# Changing a nanobody against a cell wall hydrolase

The target is a cell wall hydrolase from Rhodospirillales, or possibly one domain of it: MSAPLPPFAVRVALLPRPTAVDRDTLARTLHGEARGEGVPGMAAVCAVIVNRMAATARRLQLGQAPLWWGGPDARSVCRAPWQFSCWNAGDPNRALLESLAADAAVLLPARTVADAALDGRLGDPTGGADHYHARGSRPAWARGRRPTVTIGRHLFYRIGP

The starting nanobody, our first lead, is: QVQLQESGGGLVQPGGSLRLSCAASGSTSNIFGMGWYRQDPGKGRELVALILFGDYSSYAGSVKGRFTISRDNAKNTVYLEMSSLKPEDTAVYYCNAQTLSPLKLGEDFWGQGTQVTVSS

Predicted structure:
């Protein structure tokens, strides 16, 4: 049973100020994870990343160890080992993502979502999710749990660390 | 189901201005964002401007500073104000709406397109 979360803008306000690298890394991650899901699907994945950032930020504020999923900055959550497969060595999307110029037109939808989120101007359509998996995937951590929501081809869950 | 009706295209001289309108009807309460795309013959559609319904907007680099996207909630209408128009802005402009639909994959909606021609 998870406690109610504060509004998304409040979660974002307590995060470190995002750098240009944070914004760029987040945008590329959304593109790699959800470009086929459109802006609403990118917003859902983005909310998971921000919720992970916020959870780590709160632990550090309380003097506790950082979480295994990275944070409190966007770059470290996105690049946490094995968390977003688009960054895994050998993943076909990785070479594509690394080849795009920062201002590539194809990144504009993902950049818009990333910037809106990090500026506190995006809502959380996932009900506070910190995990997701593709429809048809059956990860062990999802067994016996109900998604908070299904958006596009992804099921979202609020599990905690 | 969302229907989109575009208007405002036409022929204009370089340096001129146009205002495109896109009126949304049908099941509009689930719209997450709307955008304007343009298409040159033989190419895919290029995003020109996007507005998320938290009123966050963004622009392709080629139009930034010249084009403005805005919306009027009361009329369910999104506008593209185009100024300082150049011949390379000539294209068919399409309105797009994307809905937040938990169980429906790949759903977005398109208008019929409106021609913008920038020529002396």
């Amino acid at each position: 049973m998870s406690a109610p979360l504060p509004p998304f803008a409040v979660r974002v306000a307590l995060l470190p100020r995002p750098t240009a690298v944070d914004r760029d890394t987040l945008a590329r991650t959304l593109h790699g994870e959800a470009r086929g899901e459109g802006v609403p699907g990118m917003a859902a994945v983005c909310a998971v990343i921000v919720n992970r950032m916020a959870a780590t930020a709160r632990r550090l504020q309380l003097g506790q160890a950082p979480l295994w999923w990275g944070g409190p900055d966007a770059r470290s959550v996105c690049r946490a080992p094995w968390q977003f497969s688009c960054w895994n060595a050998g993943d076909p999307n990785r070479a594509l993502l690394e080849s795009l110029a920062a201002d590539a037109a194809v990144l504009l939808p993902a950049r818009t979502v990333a910037d809106a989120a990090l500026d506190g101007r995006l809502g959380d359509p996932t009900g506070g999710a910190d995990h997701y998996h593709a429809r048809g995937s059956r990860p062990a951590w999802a067994r016996g749990r109900r998604p908070t929501v299904t958006i596009g081809r992804h099921l979202f869950y609020r599990i905690g660390p | 189901q969302v229907q989109l009706q575009e208007s405002g295209g036409g022929l204009v001289q370089p340096g001129g201005s146009l205002r495109l309108s896109c009126a949304a009807s049908g099941s509009t309460s689930n719209i997450f964002g709307m955008g304007w795309y343009r298409q040159d013959p033989g190419k895919g559609r290029e995003l020109v401007a996007l507005i998320l319904f938290g009123d966050y907007s963004s622009y392709a680099g080629s139009v930034k500073g010249r084009f403005t996207i805005s919306r009027d909630n009361a009329k369910n209408t999104v506008y593209l104000e185009m100024s300082s128009l150049k011949p390379e802005d000539t294209a068919v402009y399409y309105c797009n709406a994307q809905t937040l639909s938990p169980l429906k994959l790949g759903e977005d909606f398109w208008g019929q397109g409106t021609q913008v021609t920038v020529s002396s």

The site spans a helical surface (Val39, Pro40, Ala43 and residues from Leu108 to Asp119), a loop carrying Arg121 and Leu122, and a strand and loop around Ile151 and Gly152. Numbering is sequential along each chain, with no antibody scheme. Changed residues always belong to the binder, and their contact partners to the target.

All structures and binding outcomes here are computed, and none has been tested by experiment.

## Design 1: asparagine in place of Gly54 and Tyr56, tyrosine in place of Thr99, isoleucine in place of Pro102

Q: How do these CDR2 and CDR3 changes fare?

A: They are predicted to be very harmful, leaving no reliable pose. Tyr56 lies against Asp115, Ala116, Asp119 and Arg121 and hydrogen-bonds to Asp119, while the other three only graze the target. Losing its ring is a plausible cause, though untested alone.

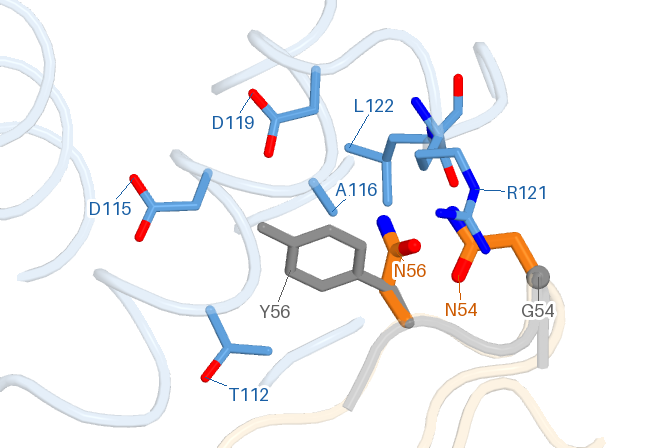
Asn54 and Asn56 overlaid on the lead's pose near target Asp119 and Arg121, with old side chains gray, new ones orange and target residues blue. Dashes in these pictures mark polar contacts in a single prediction; the text counts only contacts that most of the models share.

## Design 2: methionine in place of Leu52

Q: Can one hydrophobic residue replace another in CDR2?

A: Here the swap is predicted to be severely harmful, and placement becomes uncertain. Leu52 packs against Thr112, and a longer, unbranched chain may fit that space poorly.

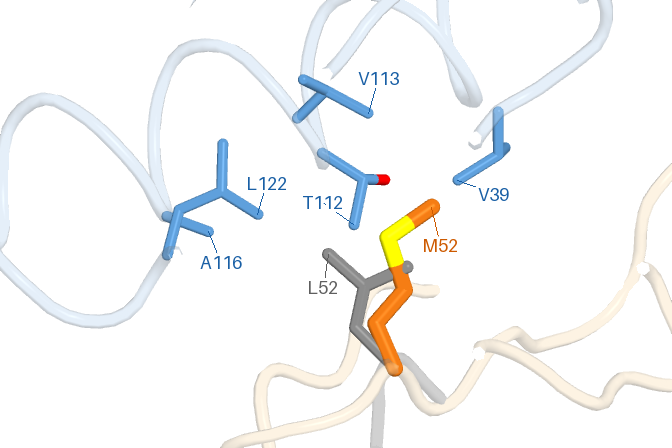
Met52 overlaid on the lead's pose near target Thr112 and Val113.

## Design 3: tryptophan in place of Phe32, leucine in place of Gly54, histidine in place of Ser58 and Pro102

Q: What follows from larger residues in all three CDRs?

A: The set is predicted to be very harmful, with no dependable pose. Phe32 already meets Val39, Pro40, Ala43 and Leu122, and Ser58 hydrogen-bonds to Thr112. Extra bulk could crowd either spot.

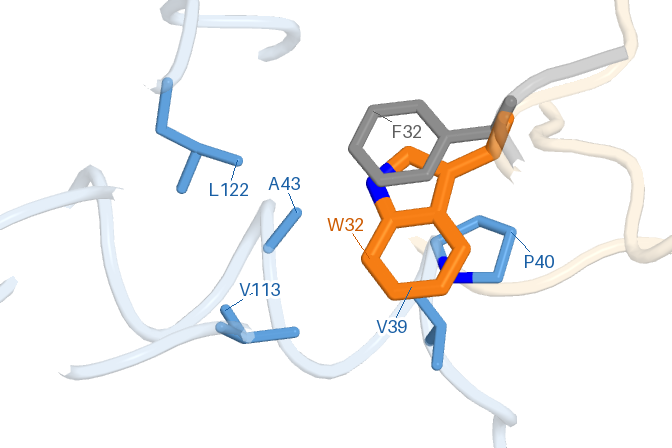
Trp32 overlaid on the lead's pose near target Val39, Pro40 and Ala43.

## Design 4: alanine in place of Leu50, isoleucine in place of Pro102, arginine in place of Leu103

Q: What happens when CDR2 is trimmed and the CDR3 tip altered?

A: The prediction is strongly harmful, and the pose is unresolved. Leu50 packs on Thr112, which alanine may not reach. Pro102 and Leu103 make little or no contact but could shape their loop, so the cause stays open.

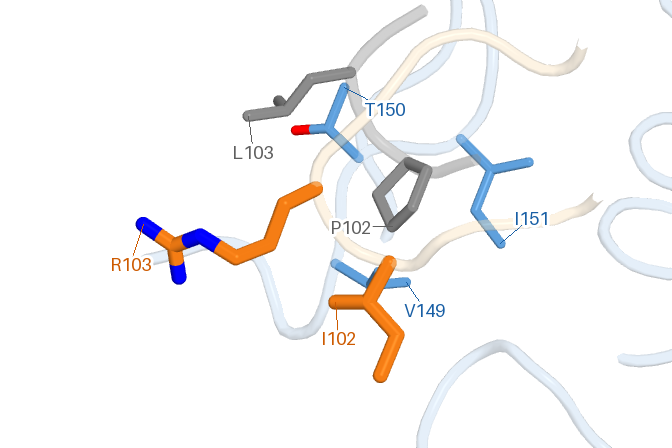
Ile102 and Arg103 overlaid on the lead's pose near target Val149, Thr150 and Ile151.

## Design 5: leucine in place of Thr99

Q: Does a greasier side chain matter at this CDR3 position?

A: It is predicted to be harmless, with no real gain. Either residue just brushes Pro40, and the binder's Leu105 loses contact with Arg153 at no evident cost. The lead keeps threonine.

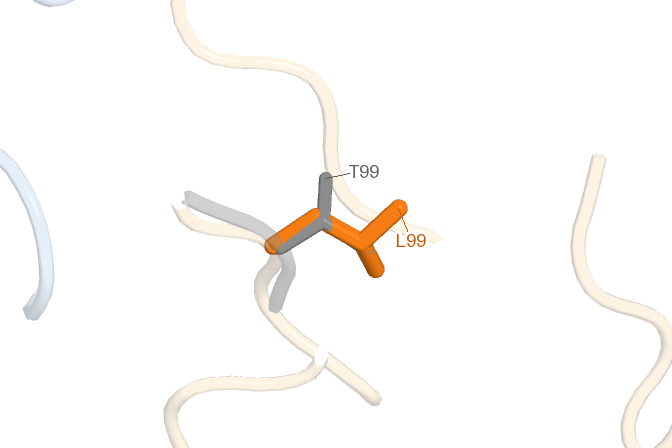
Leu99, with no target residue close enough to draw.

## Design 6: glycine in place of Lys104

Q: What does removing this CDR3 side chain do?

A: Removal is predicted to be helpful, making this the current lead. Lysine has no steady partner, whereas glycine lightly touches Val149 through Gly152. The binder's Leu105 lets go of Gly152 and Arg153. Glycine probably lets the backbone settle nearer the target's strand.

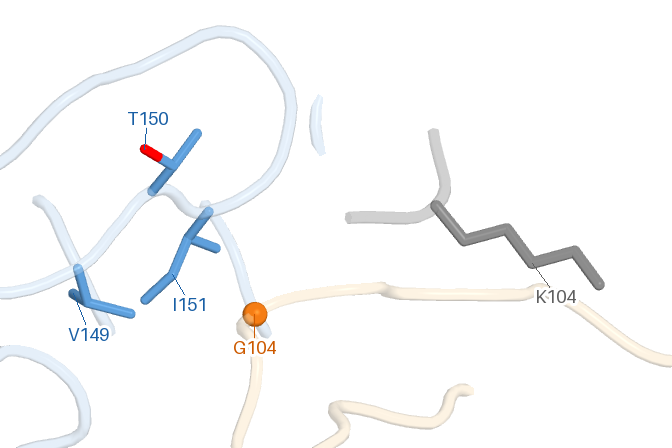
Gly104 near target Val149, Thr150 and Ile151, with the old binder overlaid on the new pose.

## Design 7: glycine in place of Asp55 and Ser58, glutamate in place of Gln98

Q: How do two CDR2 glycines and a CDR3 acid perform?

A: Together they are predicted to be helpful, and all are kept. Position 55 loses its backbone hydrogen bond to Arg121, and position 58 its bond to Thr112. Glu98 retains glutamine's packing and its bond to the Val39 backbone, and adds Gly38. The binder's Leu50 gains Val39 and Leu52 gains Val113. Better packing may outweigh the lost bonds, but no single change can be credited.

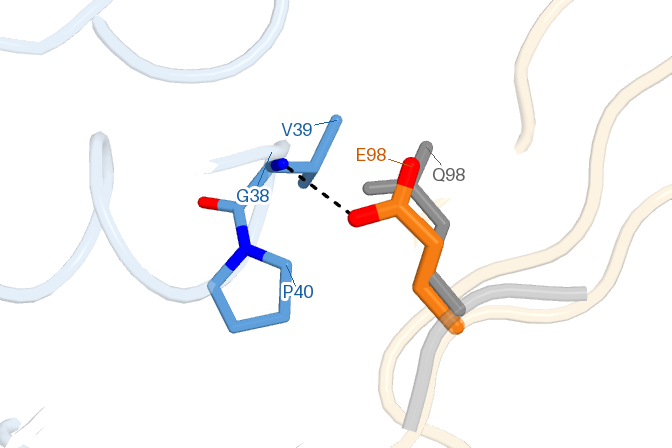
Glu98 beside target Gly38, Val39 and Pro40.

## Design 8: phenylalanine in place of Gly104

Q: Does an aromatic ring suit this CDR3 position?

A: The ring is predicted to be harmful. Glycine's light contacts with Val149, Thr150 and Ile151 vanish, and phenylalanine finds no steady partner. As with lysine, a large side chain seems to hinder close approach.

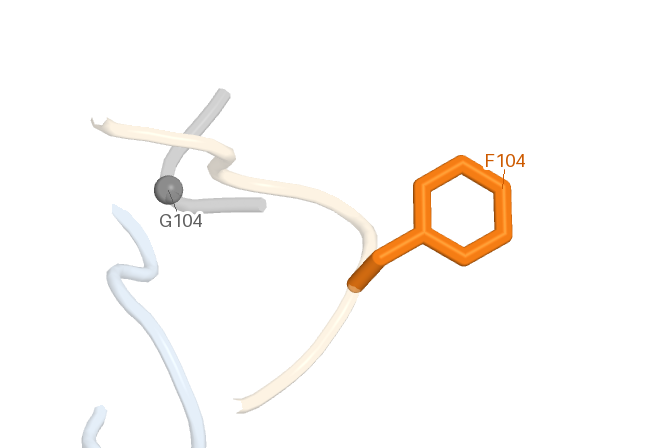
Phe104, with the old binder overlaid on the new pose and no target residue near enough to draw.

## Design 9: phenylalanine in place of Leu52

Q: How does a ring fare in this part of CDR2?

A: It is predicted to be very harmful, giving no trustworthy pose. Leucine sits against Thr112 and Val113 in the current lead. Methionine also fares badly, suggesting that shape matters beyond hydrophobicity.

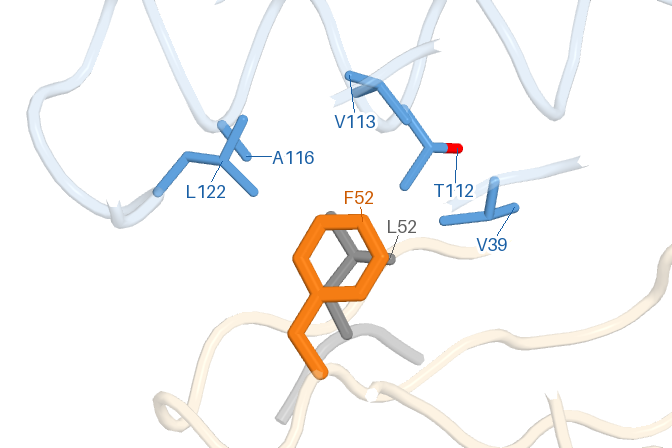
Phe52 with target Val39, Thr112, Val113, Ala116 and Leu122.

## Design 10: leucine in place of Phe32, tyrosine in place of Leu52, histidine in place of Tyr56, alanine in place of Glu98

Q: What comes of changing all three CDRs this way?

A: The combination is predicted to be severely harmful, and no clear pose emerges. All four original residues pack on the target, and alanine cannot make Glu98's side-chain hydrogen bond. Given the phenylalanine result, a ring at 52 might alone explain the loss.

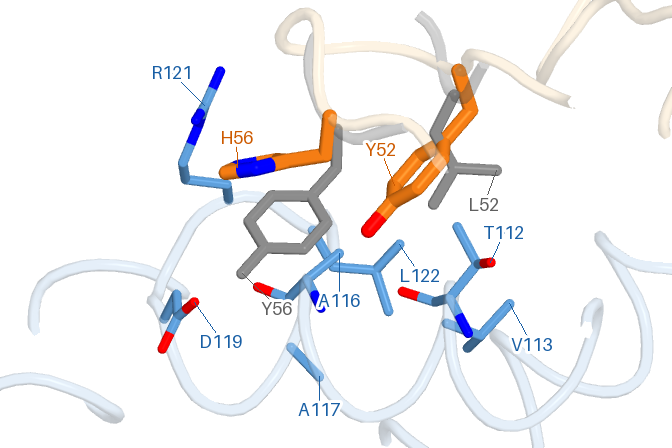
Tyr52 and His56 overlaid on the lead's pose near target Thr112, Ala116 and Asp119.

## Design 11: phenylalanine in place of Leu103

Q: What does a ring do at the CDR3 tip?

A: This change is predicted to be harmless but no improvement. Both side chains only skim Val149 and Thr150, so the ring probably has little to grip. Leucine stays.

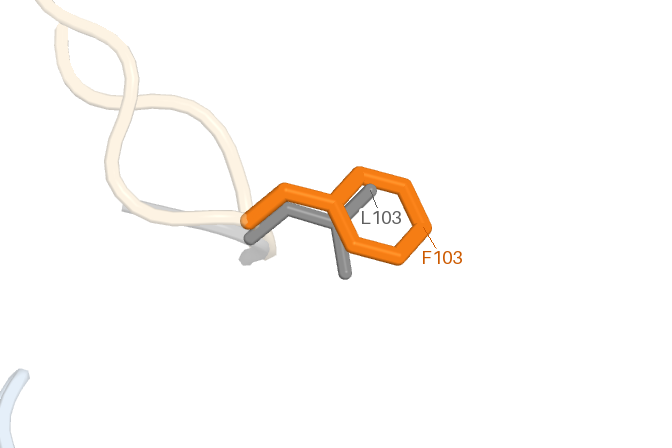
Phe103, with no target residue within drawing range.

## Design 12: lysine in place of Gly104

Q: How does the original residue perform in the current lead?

A: Restoring it is predicted to be harmful. Position 104 trades its light contacts with Val149, Thr150 and Ile151 for a faint one with Gly152. The binder's Leu105 regains Gly152, evidently without compensating. This supports the inference that the spot favors a bare backbone.

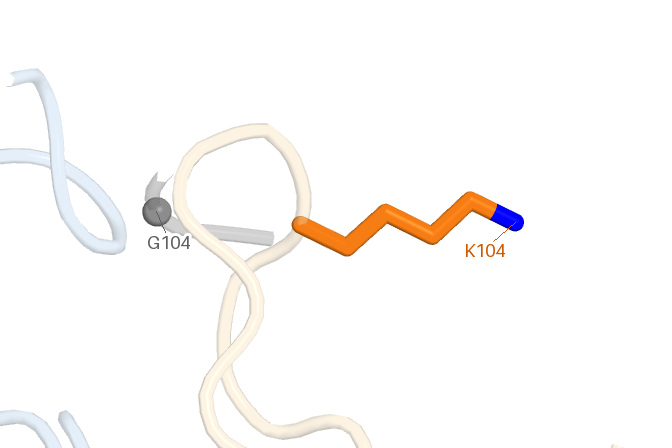
Lys104, with the old binder overlaid on the new pose and no target residue close enough to show.

## Design 13: glutamine in place of Leu52

Q: Can this CDR2 position take a polar side chain?

A: Glutamine is predicted to be very harmful, with no credible placement. It lacks leucine's compact branched shape and would bring an amide to the surface of Thr112 and Val113, perhaps without a hydrogen-bond partner.

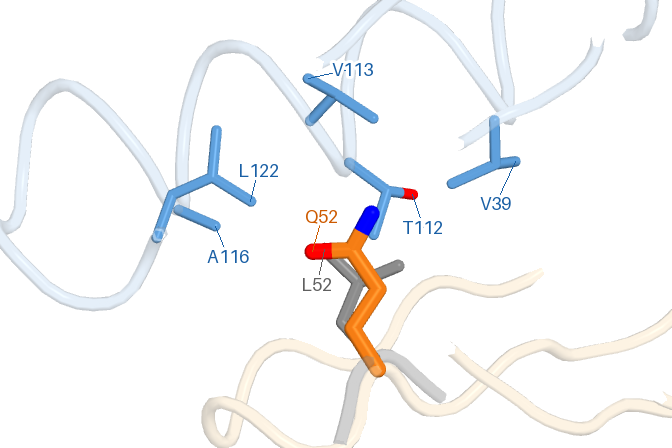
Gln52 overlaid on the lead's pose near target Thr112 and Val113.

## Design 14: asparagine in place of Gly54, arginine in place of Tyr56, glutamine in place of Glu98

Q: How do these polar changes in CDR2 and CDR3 fare?

A: They are predicted to be strongly harmful, leaving the pose uncertain. Arginine might pair with Asp115 or Asp119, but it sacrifices the ring and brings positive charge near Arg121. Glutamine at 98 is compatible with earlier poses, so suspicion falls on the CDR2 pair.

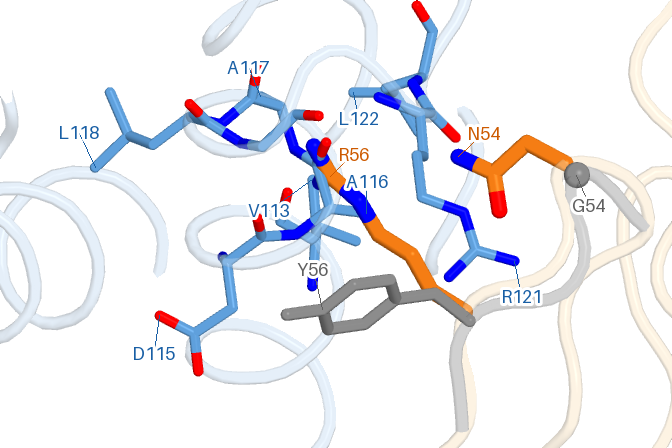
Arg56 and Asn54 overlaid on the lead's pose near target Asp115, Asp119 and Arg121.

## Design 15: isoleucine in place of Gly106

Q: What does adding a branched side chain to CDR3 do?

A: It is predicted to be helpful and joins the current lead. Glycine has no steady contact, while isoleucine packs against Glu37, Pro40, Ile151 and Gly152, apparently filling a vacant, partly hydrophobic space. The binder's Gly104 also forms a backbone-to-backbone hydrogen bond with Gly152. Elsewhere in the binder, Leu52 takes over the Val39 contact from Leu50, and Leu100 loses Pro125.

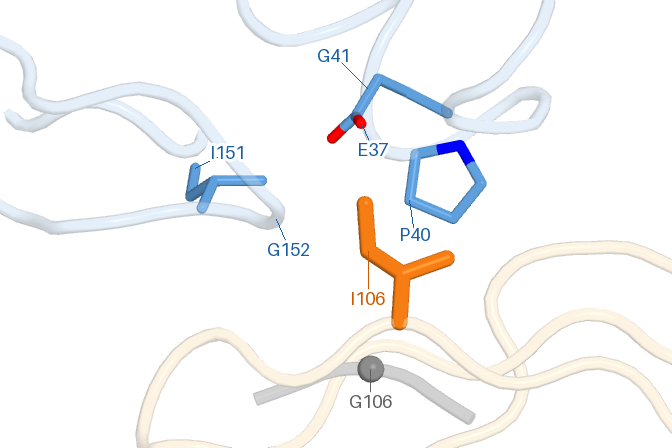
Ile106 among target Glu37, Pro40, Ile151 and Gly152.

## Design 16: aspartate in place of Phe32, isoleucine in place of Leu52, asparagine in place of Gly58

Q: What results from these CDR1 and CDR2 changes?

A: The prediction is very harmful, with no reliable pose. Aspartate would put charge where Phe32 covers the nonpolar Val39, Pro40 and Ala43. Isoleucine alters the branching at sensitive position 52, and asparagine adds bulk near Leu108 and Thr112. Any could contribute.

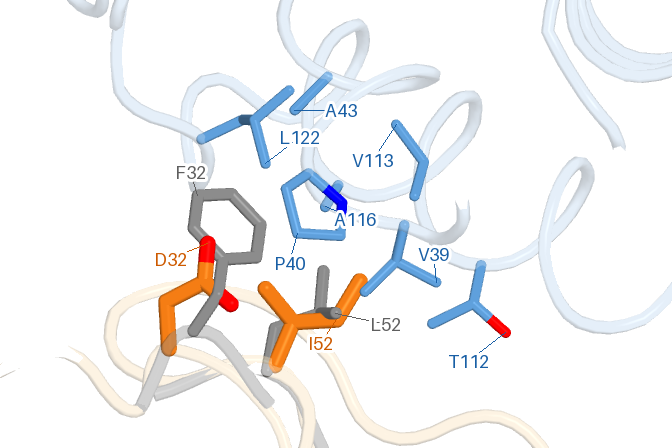
Ile52 and Asp32 overlaid on the lead's pose near target Val39, Pro40 and Thr112.

## Design 17: alanine in place of Gly33, threonine in place of Gly54, phenylalanine in place of Tyr56, serine in place of Asp108

Q: How does this set, spread across the CDRs, perform?

A: It is predicted to be helpful, and all four changes are kept. Ala33 gains contact with Val39. Where glycine only grazes Arg121, Thr54 hydrogen-bonds to its backbone and packs on it and Leu122. Phe56 gives up the Asp119 hydrogen bond but keeps tyrosine's packing and adds Thr112, suggesting that the ring matters more than the hydroxyl. Binder position 108 makes no steady contact either way.

Elsewhere, the binder's Leu50 regains Val39, Leu52 loses Val39 and Val113, and Glu98 loses Gly38. The benefit cannot be assigned to any one change.

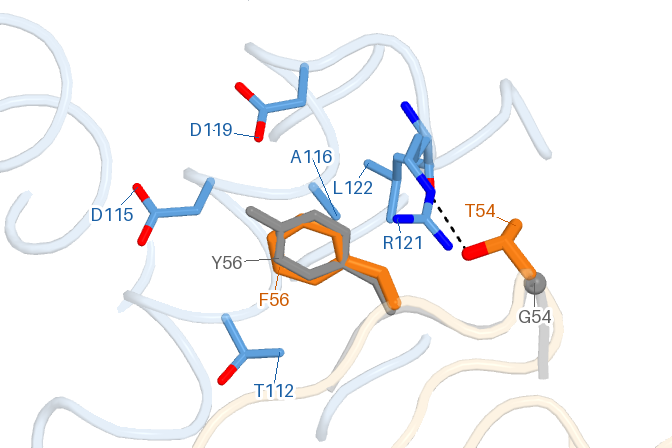
Phe56 and Thr54 beside target Thr112, Asp115, Asp119, Arg121 and Leu122.

## The resulting nanobody

Design 17 is the best overall, with a confidently modelled interface and predicted binding far better than the start. It combines the changes of designs 6, 7, 15 and 17: QVQLQESGGGLVQPGGSLRLSCAASGSTSNIFAMGWYRQDPGKGRELVALILFTGFSGYAGSVKGRFTISRDNAKNTVYLEMSSLKPEDTAVYYCNAETLSPLGLIESFWGQGTQVTVSS

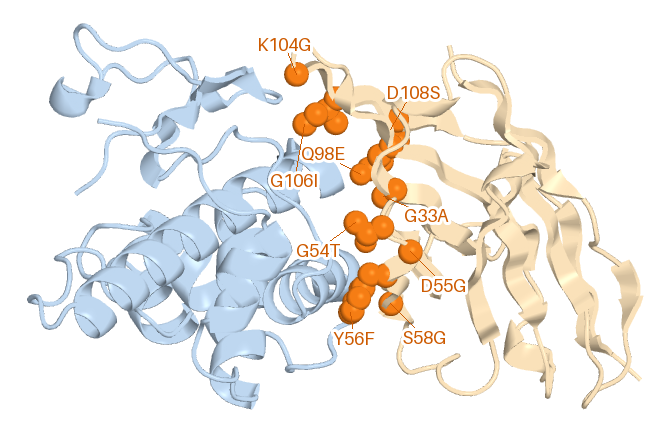
The final complex, with the target pale blue, the binder pale orange and side chains that differ from the start as orange spheres.

## What this target wants

The predictions favor a largely hydrophobic interface with a few hydrogen bonds to the target's backbone. Around target Val39 and Pro40, they favor the binder's aromatic Phe32, small Ala33 and hydrogen-bonding Glu98. Along the helix from target Leu108 to Asp119, they favor leucines at binder positions 47, 50 and 52 and a six-membered aromatic ring at 56, with Thr54 reaching the Arg121 loop. Beside target Ile151 and Gly152, they favor glycine at 104 for close backbone approach, flanked by the nonpolar Leu100 and Ile106. Ala33, Thr54, Phe56, Glu98 and the glycines at 55 and 58 are supported only as parts of groups.

The clearest things to avoid are replacing Leu52 and putting a large side chain at 104. Replacing Phe32 or putting asparagine, histidine or arginine at 56 also looks risky, though the evidence comes only from combined changes. Larger hydrophobic residues at 99 and 103 bring no predicted gain.